# Recognition of a Neorickettsia NusB family protein by a minibinder

The target was a NusB family protein from Neorickettsia.

Target sequence: MLSKRRIARLLSVEVCYSSYFSDLDQNVLLKKALDLHDVSYMRKYDPTLLDPLLELCFSNLELDAQVIERFLSEDWNINRIDNLKLSILRVAISELRLTGLEQKNLVIDEYVTLSRLFLPMQDSNFINAILDKLAGEIERSPGEK

Starting sequence of the 63-residue minibinder: SYLEERLVFLQSFLAYILDIAASVRAADRRDRSARSARRRRGPDEALDDVERALREVRRELRR

Structure prediction before any mutation:
């Protein structure tokens, strides 16, 4: 059984991801996600984590995507990343901005574990490596990223 | 098992993607604007990725 905080992270990834192909309001997207999962399971999310995650993700939607894509191109020689991987990275970065970097390893580990539900195994290892480096970039430029 | 839990999750996630895509397609028929061009590539890419993940899980479960 997923914890209330893990459910909040999972829902944040789904809602953030669906915003790439929908102009629906984030509350409408969240309701749709809740309706299509096991009700007793997913409705027990922690709103004290979900609400700020969605607010940060939607407030920084294009800016965070551009930062991550530039980082991948320049530092990893990767010019294309699918929107699902990008969404996982964006929500993880939003949580790092919320909590600060004292819990960096905990947050990174949570999103790597979460990614194994969405992605094949080798992609989860890739997510881990990228989040380690991105957390370092956030430390150097906390205001913008 | 983990594979079975992942299979159930991916099926639910696919249903979510399809529901959102259907809602977008219906809105696009009523309002033909430049916005639909930006949205169409996301659902197709997502469906391919999720279907690939589902095929991999199903193959592992058959072993």
């Amino acid at each position: 059984m997923l914890s209330k905080r893990r459910i909040a992270r999972l829902l944040s990834v789904e809602v953030c991801y669906s915003s790439y192909f929908s102009d629906l309001d984030q509350n409408v997207l969240l309701k749709k996600a809740l309706d299509l999962h096991d009700v007793s399971y997913m409705r027990k999310y922690d709103p004290t984590l979900l609400d700020p995650l969605l607010e940060l993700c939607f407030s920084n939607l294009e800016l965070d995507a551009q930062v991550i894509e530039r980082f991948l191109s320049e530092d990893w020689n990767i010019n294309r990343i699918d929107n699902l991987k990008l969404s996982i990275l964006r929500v993880a970065i939003s949580e790092l901005r919320l909590t600060g970097l004292e819990q960096k390893n905990l947050v990174i580990d949570e999103y790597v574990t979460l990614s194994r539900l969405f992605l094949p195994m080798q992609d989860s290892n890739f997510i881990n490596a990228i989040l380690d480096k991105l957390a370092g970039e956030i430390e150097r430029s906390p205001g913008e990223k | 098992s983990y594979l079975e839990e992942r299979l159930v999750f991916l099926q639910s996630f696919l249903a979510y993607i399809l529901d959102i895509a259907a809602s977008v397609r219906a809105a696009d028929r009523r309002d033909r604007s430049a916005r639909s061009a930006r949205r169409r590539r996301g659902p197709d890419e997502a469906l391919d990725d999720v279907e690939r993940a589902l095929r991999e899980v199903r193959r592992e479960l058959r072993r």

All structures were computer models, and the effects on binding were predicted from them rather than measured.

## The middle of the first helix and its neighbours

The first variant, F9Y/R39N, left predicted affinity about the same. On the binder's first helix, Phe9 lay against the target's Leu10, His37, Leu117 and Phe118; tyrosine kept these partners and added a hydrogen bond to Glu14. On the second helix, Asn39 gave up the arginine's salt bridge to target Asp23, while binder Phe13 lost touch with target Leu84. Gains and losses may have cancelled, and the starting design remained the running best.

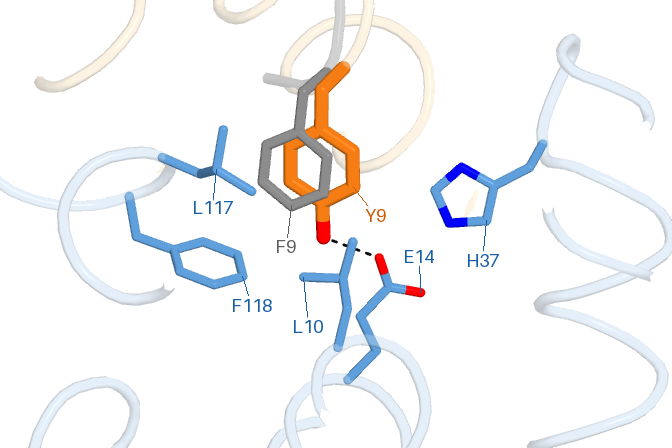
F9Y, with the old side chain in gray, the new one in orange, and target Leu10, Glu14, His37, Leu117 and Phe118 in blue. In every panel, a dashed line is a polar contact in that particular model; the text goes by what most predictions agree on, which may be fewer bonds.

With Y16F/P43V, predicted affinity increased. Removing the hydroxyl of binder Tyr16 cost hydrogen bonds to target Ser18 and the Leu29 backbone, but the ring stayed among Glu14, Ser18, Lys32, Ala33 and Leu36. Val43, on the second helix, met target Phe21 as proline had. The ring apparently mattered more than its hydroxyl, although the contacts did not reveal which change helped. Both were carried forward.

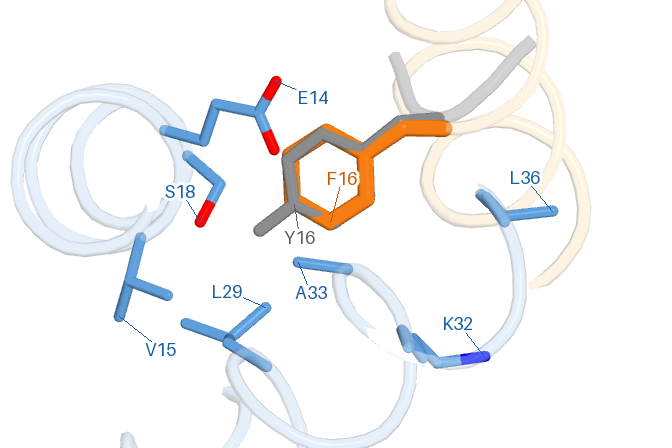
Y16F among target Glu14, Ser18, Leu29, Lys32, Ala33 and Leu36.

F13Y decreased predicted affinity sharply. Binder Phe13 had sat between the target's Glu14, Tyr17, Leu84 and Phe118, and the tyrosine variant could not be placed reliably on the target. This largely nonpolar site probably lacked either the room for a hydroxyl or a well-positioned partner to compensate for burying it.

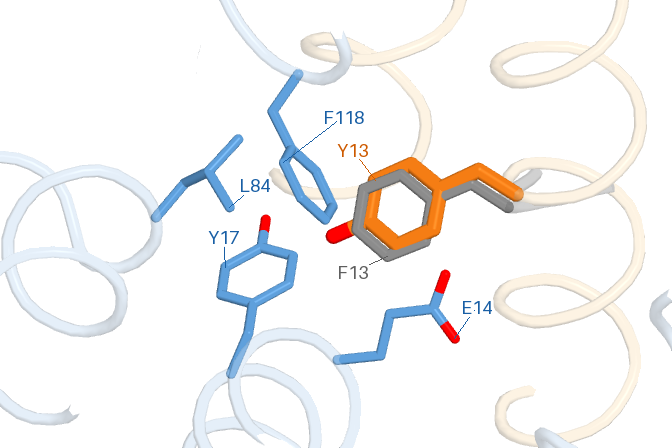
F13Y with target Glu14, Tyr17, Leu84 and Phe118.

F16D also brought a large decrease in predicted affinity, and no trustworthy model of the complex emerged. Aspartate removed the binder ring that had reached from target Glu14 and Ser18 to Lys32, Ala33 and Leu36. Lost packing and a negative charge near Glu14 were both plausible causes.

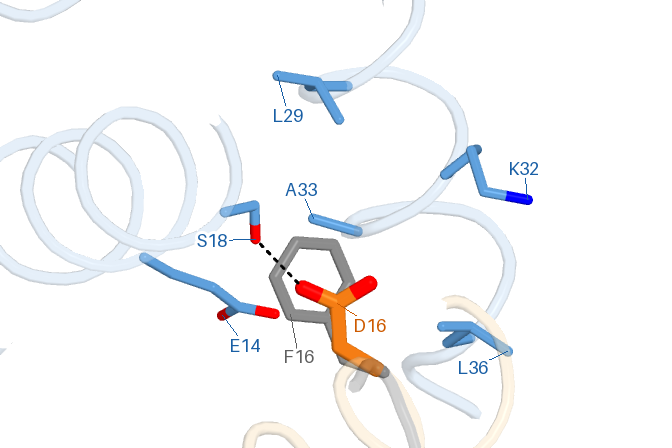
F16D with target Glu14, Ser18, Lys32, Ala33 and Leu36.

For I20E/R39K, predicted affinity fell steeply. Binder Ile20 had rested on target Phe21 and Leu29, while Arg39 had paired with target Asp23. The variant's binding geometry was uncertain. Since lysine preserved the positive charge, suspicion fell mainly on placing glutamate against nonpolar side chains, but the changes were not tested apart.

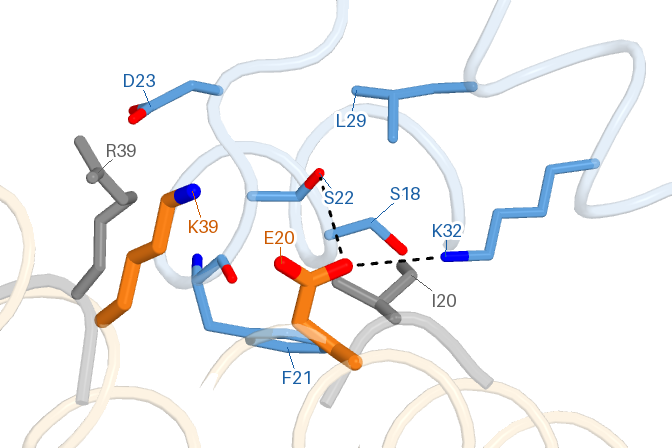
I20E/R39K near target Phe21, Ser22, Asp23 and Leu29.

I20L decreased predicted affinity. The binder's leucine retained target Phe21 and Leu29 and also reached Ser18 and Lys32, so lost contacts could not explain the result. Leucine has the same size as isoleucine but branches farther from the backbone, a shape that may have fitted less comfortably.

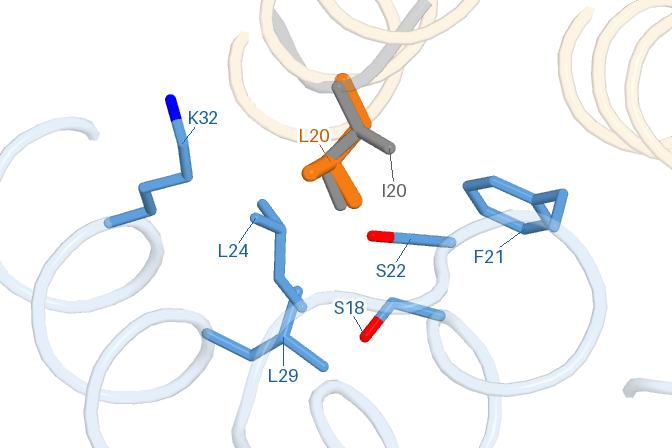
I20L beside target Ser18, Phe21, Leu29 and Lys32.

## The binder's amino terminus and the Lys32 face of the target

Y2E/F16Y made no appreciable difference to predicted affinity. Binder Tyr2 had hydrogen-bonded to the backbone of target Arg116, whereas glutamate formed a salt bridge with that arginine. The restored Tyr16 kept the ring's packing and regained its bond to target Ser18. Either aromatic residue therefore seemed acceptable at position 16, and the running best retained Tyr2 and Phe16.

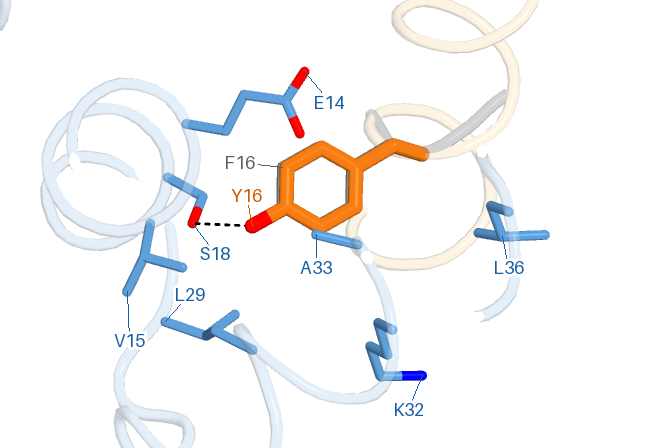
F16Y among target Glu14, Ser18, Lys32, Ala33 and Leu36.

R6W greatly decreased predicted affinity. Early in the first helix, Arg6 had donated hydrogen bonds to the target backbone at Arg116, Leu117 and Leu119, where a helix gave way to a loop. Exposed carbonyls at a helix end suit arginine's positive charge and multiple donors. Tryptophan presumably could not reproduce that arrangement, though its variant had no dependable placement.

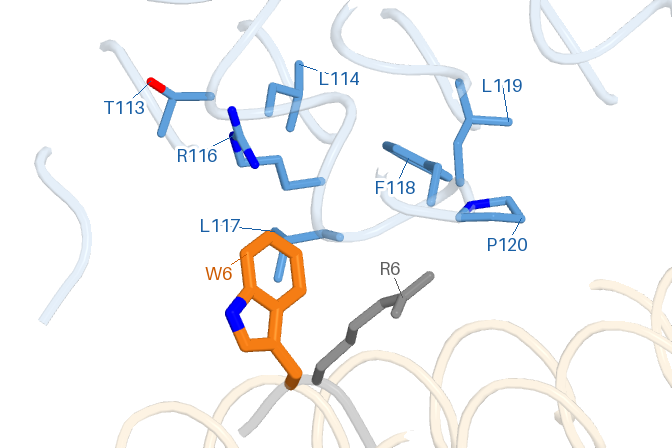
R6W, laid onto the earlier design's pose, with target Arg116, Leu117, Phe118 and Leu119.

The pair A15Y/D19W lowered predicted affinity. Binder Tyr15 leaned on target Leu36, which alanine had only grazed. Trp19 lay against target Leu24 and Lys32 but gave up the aspartate's salt bridge to Lys32 and its contact with Leu36. Elsewhere, binder Arg6 lost its bond to the target's Leu119 backbone. The added bulk apparently did not repay the lost polar interactions.

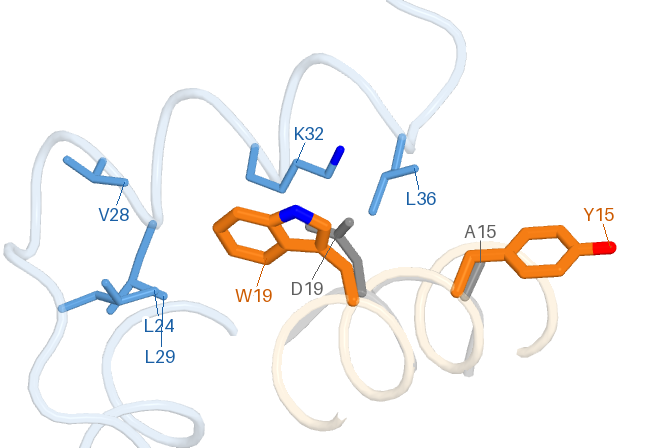
A15Y/D19W with target Leu24, Leu29, Lys32 and Leu36.

## Around the target's Phe21 and the adjoining loop

I17L/I20V increased predicted affinity. In the running best, binder Ile17 had touched only target Phe21; leucine reached the target's Tyr17 as well. Binder Val20 preserved the contacts with target Phe21 and Leu29 and added Ser18. These neighbours on the first helix may together have fitted the aromatic surface better, with valine keeping isoleucine's branch near the backbone. Neither could be credited alone, and both entered the running best.

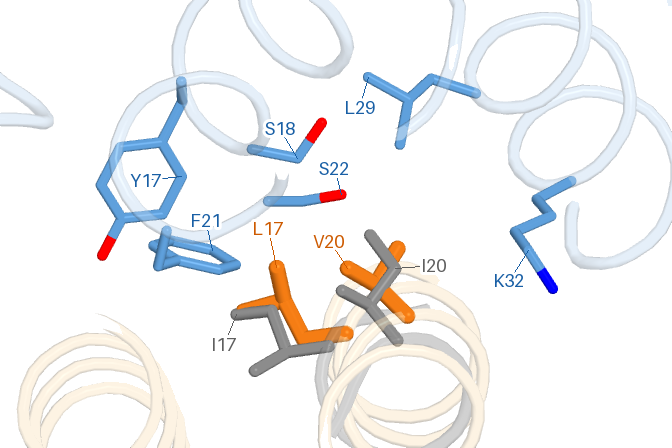
I17L/I20V with target Tyr17, Ser18, Phe21 and Leu29.

R39N, now made alone, produced a large increase in predicted affinity and was carried forward. The binder's asparagine stayed against target Phe21 and Ser22 and replaced the salt bridge to Asp23 with a hydrogen bond. Binder Arg35 also settled against Asp23, suggesting that the shorter residue let its neighbour engage the loop. In the earlier F9Y/R39N variant, Asn39 had scarcely reached this loop, so its benefit seemed to depend on the surrounding sequence.

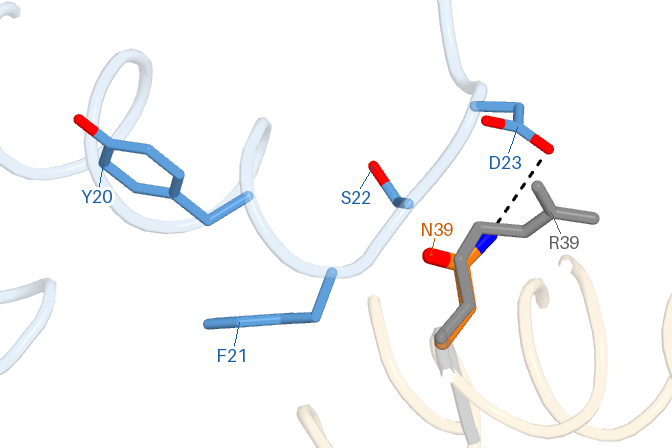
R39N beside target Tyr20, Phe21, Ser22 and Asp23.

After A15M/L17V, predicted affinity decreased markedly. Binder Met15 made only glancing contact with target Leu36, and Val17 held target Phe21 but no longer reached Tyr17. Binder Asp49 also came close to the like-charged target Asp82. The result was consistent with a need for reach at position 17, although methionine may have shared responsibility.

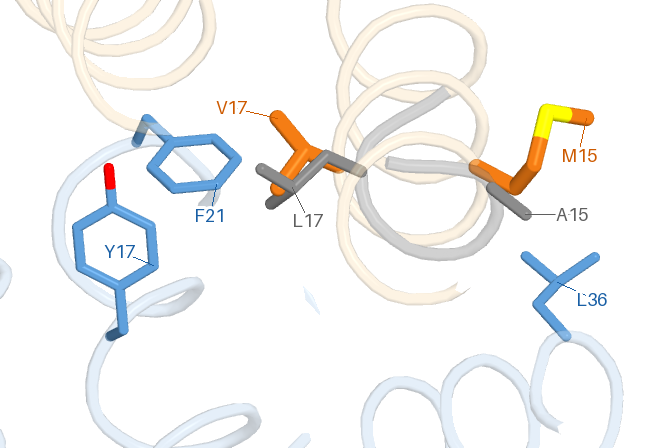
A15M/L17V with target Tyr17, Phe21 and Leu36.

## Along the binder's aromatic face

F9Y/S12G left predicted affinity essentially unchanged and was not retained. Binder Tyr9 again hydrogen-bonded to target Glu14, and it picked up His37, while glycine largely surrendered the contact that binder Ser12 had made with that histidine. Neither variant containing Tyr9 showed a net gain, but both suggested that this position could accommodate a hydroxyl.

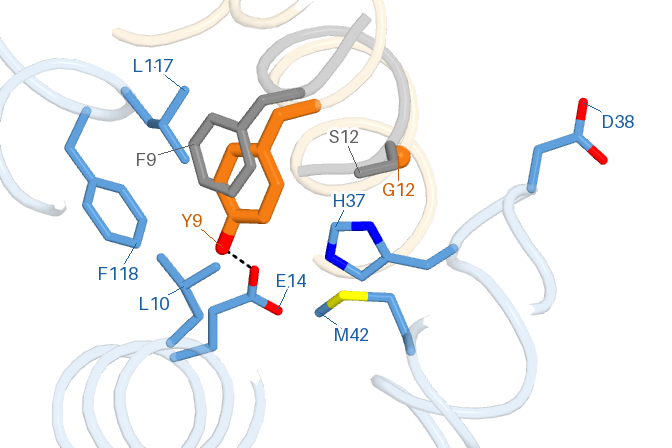
F9Y/S12G with target Leu10, Glu14, His37, Leu117 and Phe118.

F13S/V24I caused a steep decrease in predicted affinity, with no reliable bound arrangement. Serine removed the binder ring that had joined target Glu14, Tyr17, Leu84 and Phe118, while isoleucine enlarged a side chain beside target Ser22. Given the sensitivity seen with F13Y, losing Phe13 was the likelier cause.

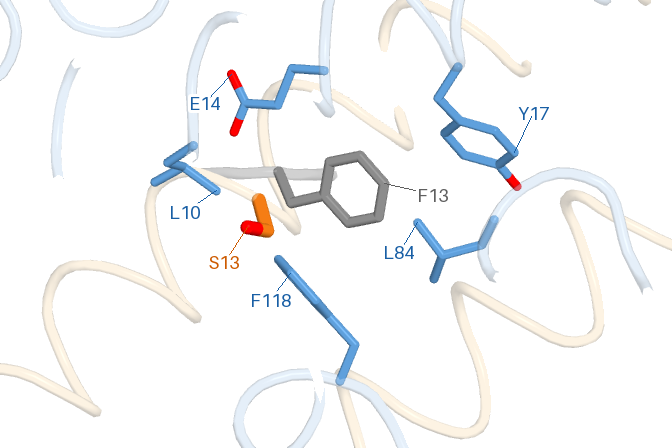
F13S with target Leu10, Glu14, Tyr17, Leu84 and Phe118.

With Y2L/R6F, predicted affinity dropped far below that of the running best. Neither new side chain could hydrogen-bond to the target backbone around Arg116 and Leu117. Binder Phe6 instead met target Leu10, Leu117 and Phe118, and binder Phe9 lost the latter two. The binder's Leu2 and Glu5 now touched the target's amino terminus. Nonpolar replacements thus appeared to shift this end of the helix out of its former seat.

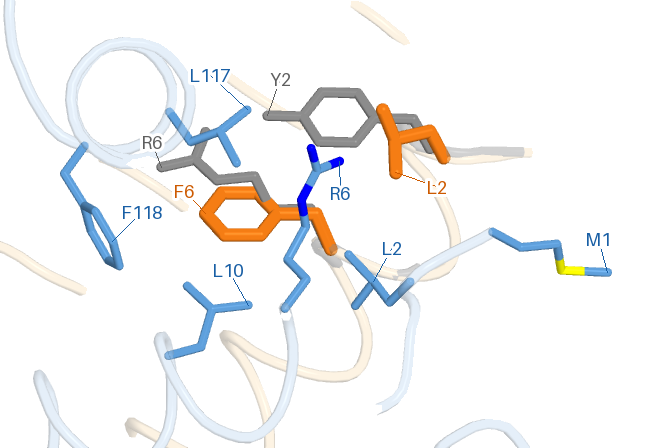
Y2L/R6F, with the old binder laid onto the new pose, near target Met1, Leu2, Leu10, Leu117 and Phe118.

S12N/F16A decreased predicted affinity substantially. Binder Asn12 touched target His37 as serine had. Ala16, however, reached only target Leu36, abandoning the ring's contacts with Glu14, Ser18, Lys32 and Ala33. Since no charge was introduced, the result suggested that losing the ring was costly in itself, though a contribution from Asn12 could not be excluded.

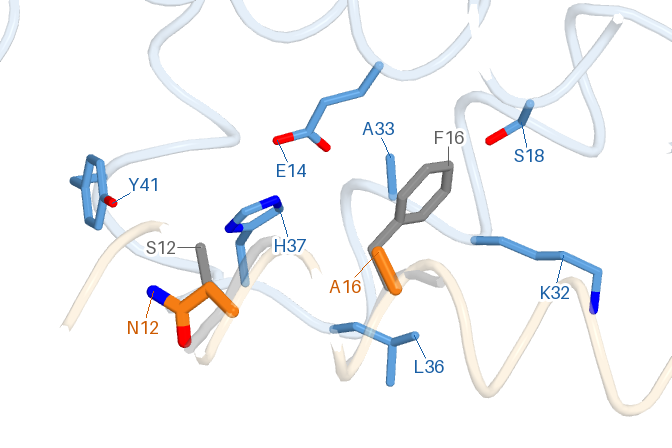
S12N/F16A with target Glu14, Ser18, Lys32, Ala33, Leu36 and His37.

The combination F13S/F16Q gave much lower predicted affinity, and the binder's position could not be established with confidence. Both central rings of the first helix had been replaced by polar groups. Serine and glutamine probably could not cover the target surface running from Leu84 and Phe118, past Glu14, to Lys32 and Ala33.

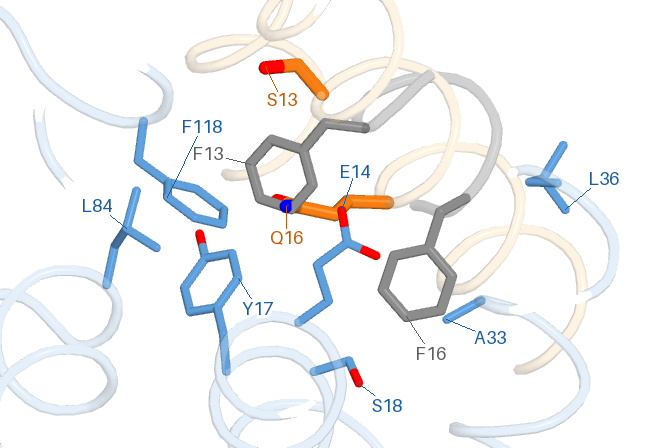
F13S/F16Q, laid onto the earlier design's pose, with target Glu14, Tyr17, Ser18, Ala33, Leu84 and Phe118.

## The edges of the interface

V24A/R35E led to a large decrease in predicted affinity. Binder Ala24 only brushed target Ser22, on which valine had rested. On the second helix, Glu35 replaced the arginine's salt bridge to target Asp23 with a close approach of like charges, and binder Asn39 lost contact with Ser22. Repulsion and thinner packing may both have loosened the modelled hold on this loop.

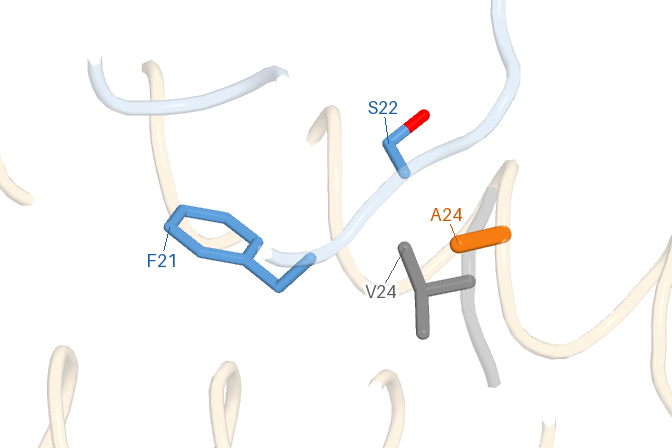
V24A beside target Phe21 and Ser22.

For E5Y/R35H, predicted affinity held roughly steady, and the running best stood. Binder Tyr5 lay against target Leu2 and Leu117, where glutamate had hardly made contact. His35 exchanged the salt bridge to target Asp23 for a hydrogen bond, while binder Ser23 lost its bond to target Lys32. Histidine may have been an adequate partner for Asp23, or the new packing may have offset a loss.

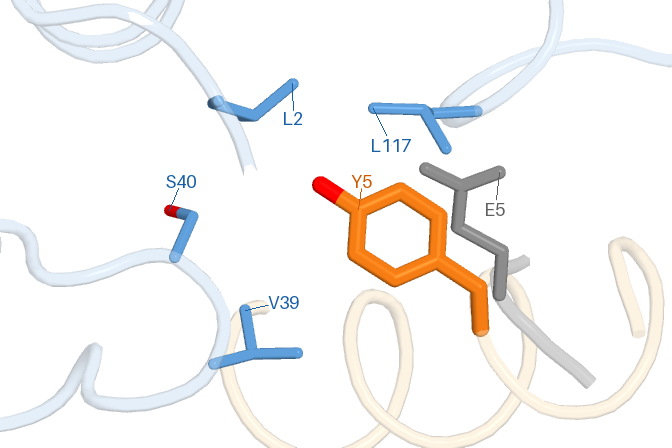
E5Y with target Leu2, Val39, Ser40 and Leu117.

## The interface as a whole

The best design overall carried Y16F/I17L/I20V/R39N/P43V, and its predicted affinity was far higher than that of the start.

Final sequence: SYLEERLVFLQSFLAFLLDVAASVRAADRRDRSARSARNRRGVDEALDDVERALREVRRELRR

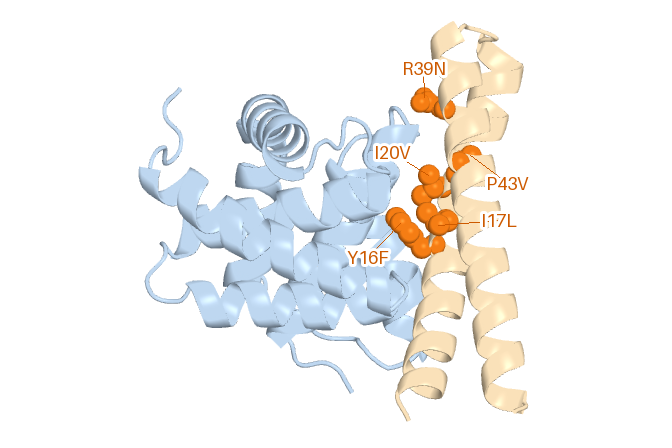
The final complex, with the target in pale blue, the binder in pale orange and the side chains that differ from the start as orange spheres.

The predictions favored an aromatic face on the binder's first helix. Position 13 called for phenylalanine against target Tyr17, Leu84 and Phe118, where even an added hydroxyl was costly. Positions 9 and 16 appeared to accept phenylalanine or tyrosine, but every variant without a ring at 16 fared badly. Around target Phe21, the preferred binder residues were aliphatic: Leu17 together with Val20, supported by Val43, each introduced as part of a pair of changes.

At the margins, the predictions favored matched polar groups: binder Arg6 for the target backbone at Arg116 and Leu117, binder Asp19 for target Lys32, and binder Asn39 with Arg35 for the loop bearing Asp23. Asn39 gave the only gain traceable to a single change, and only once the nearby packing had been altered.

The predictions argued against an aromatic residue at binder position 6 and leucine at 20. Less directly, because these came in pairs, they also disfavored glutamate at 20 or 35, shorter side chains at 17 or 24, and bulky ones at 15 or 19. Extra contacts alone did not reliably increase predicted affinity; the favored designs kept the central rings seated and the polar partners at both ends engaged.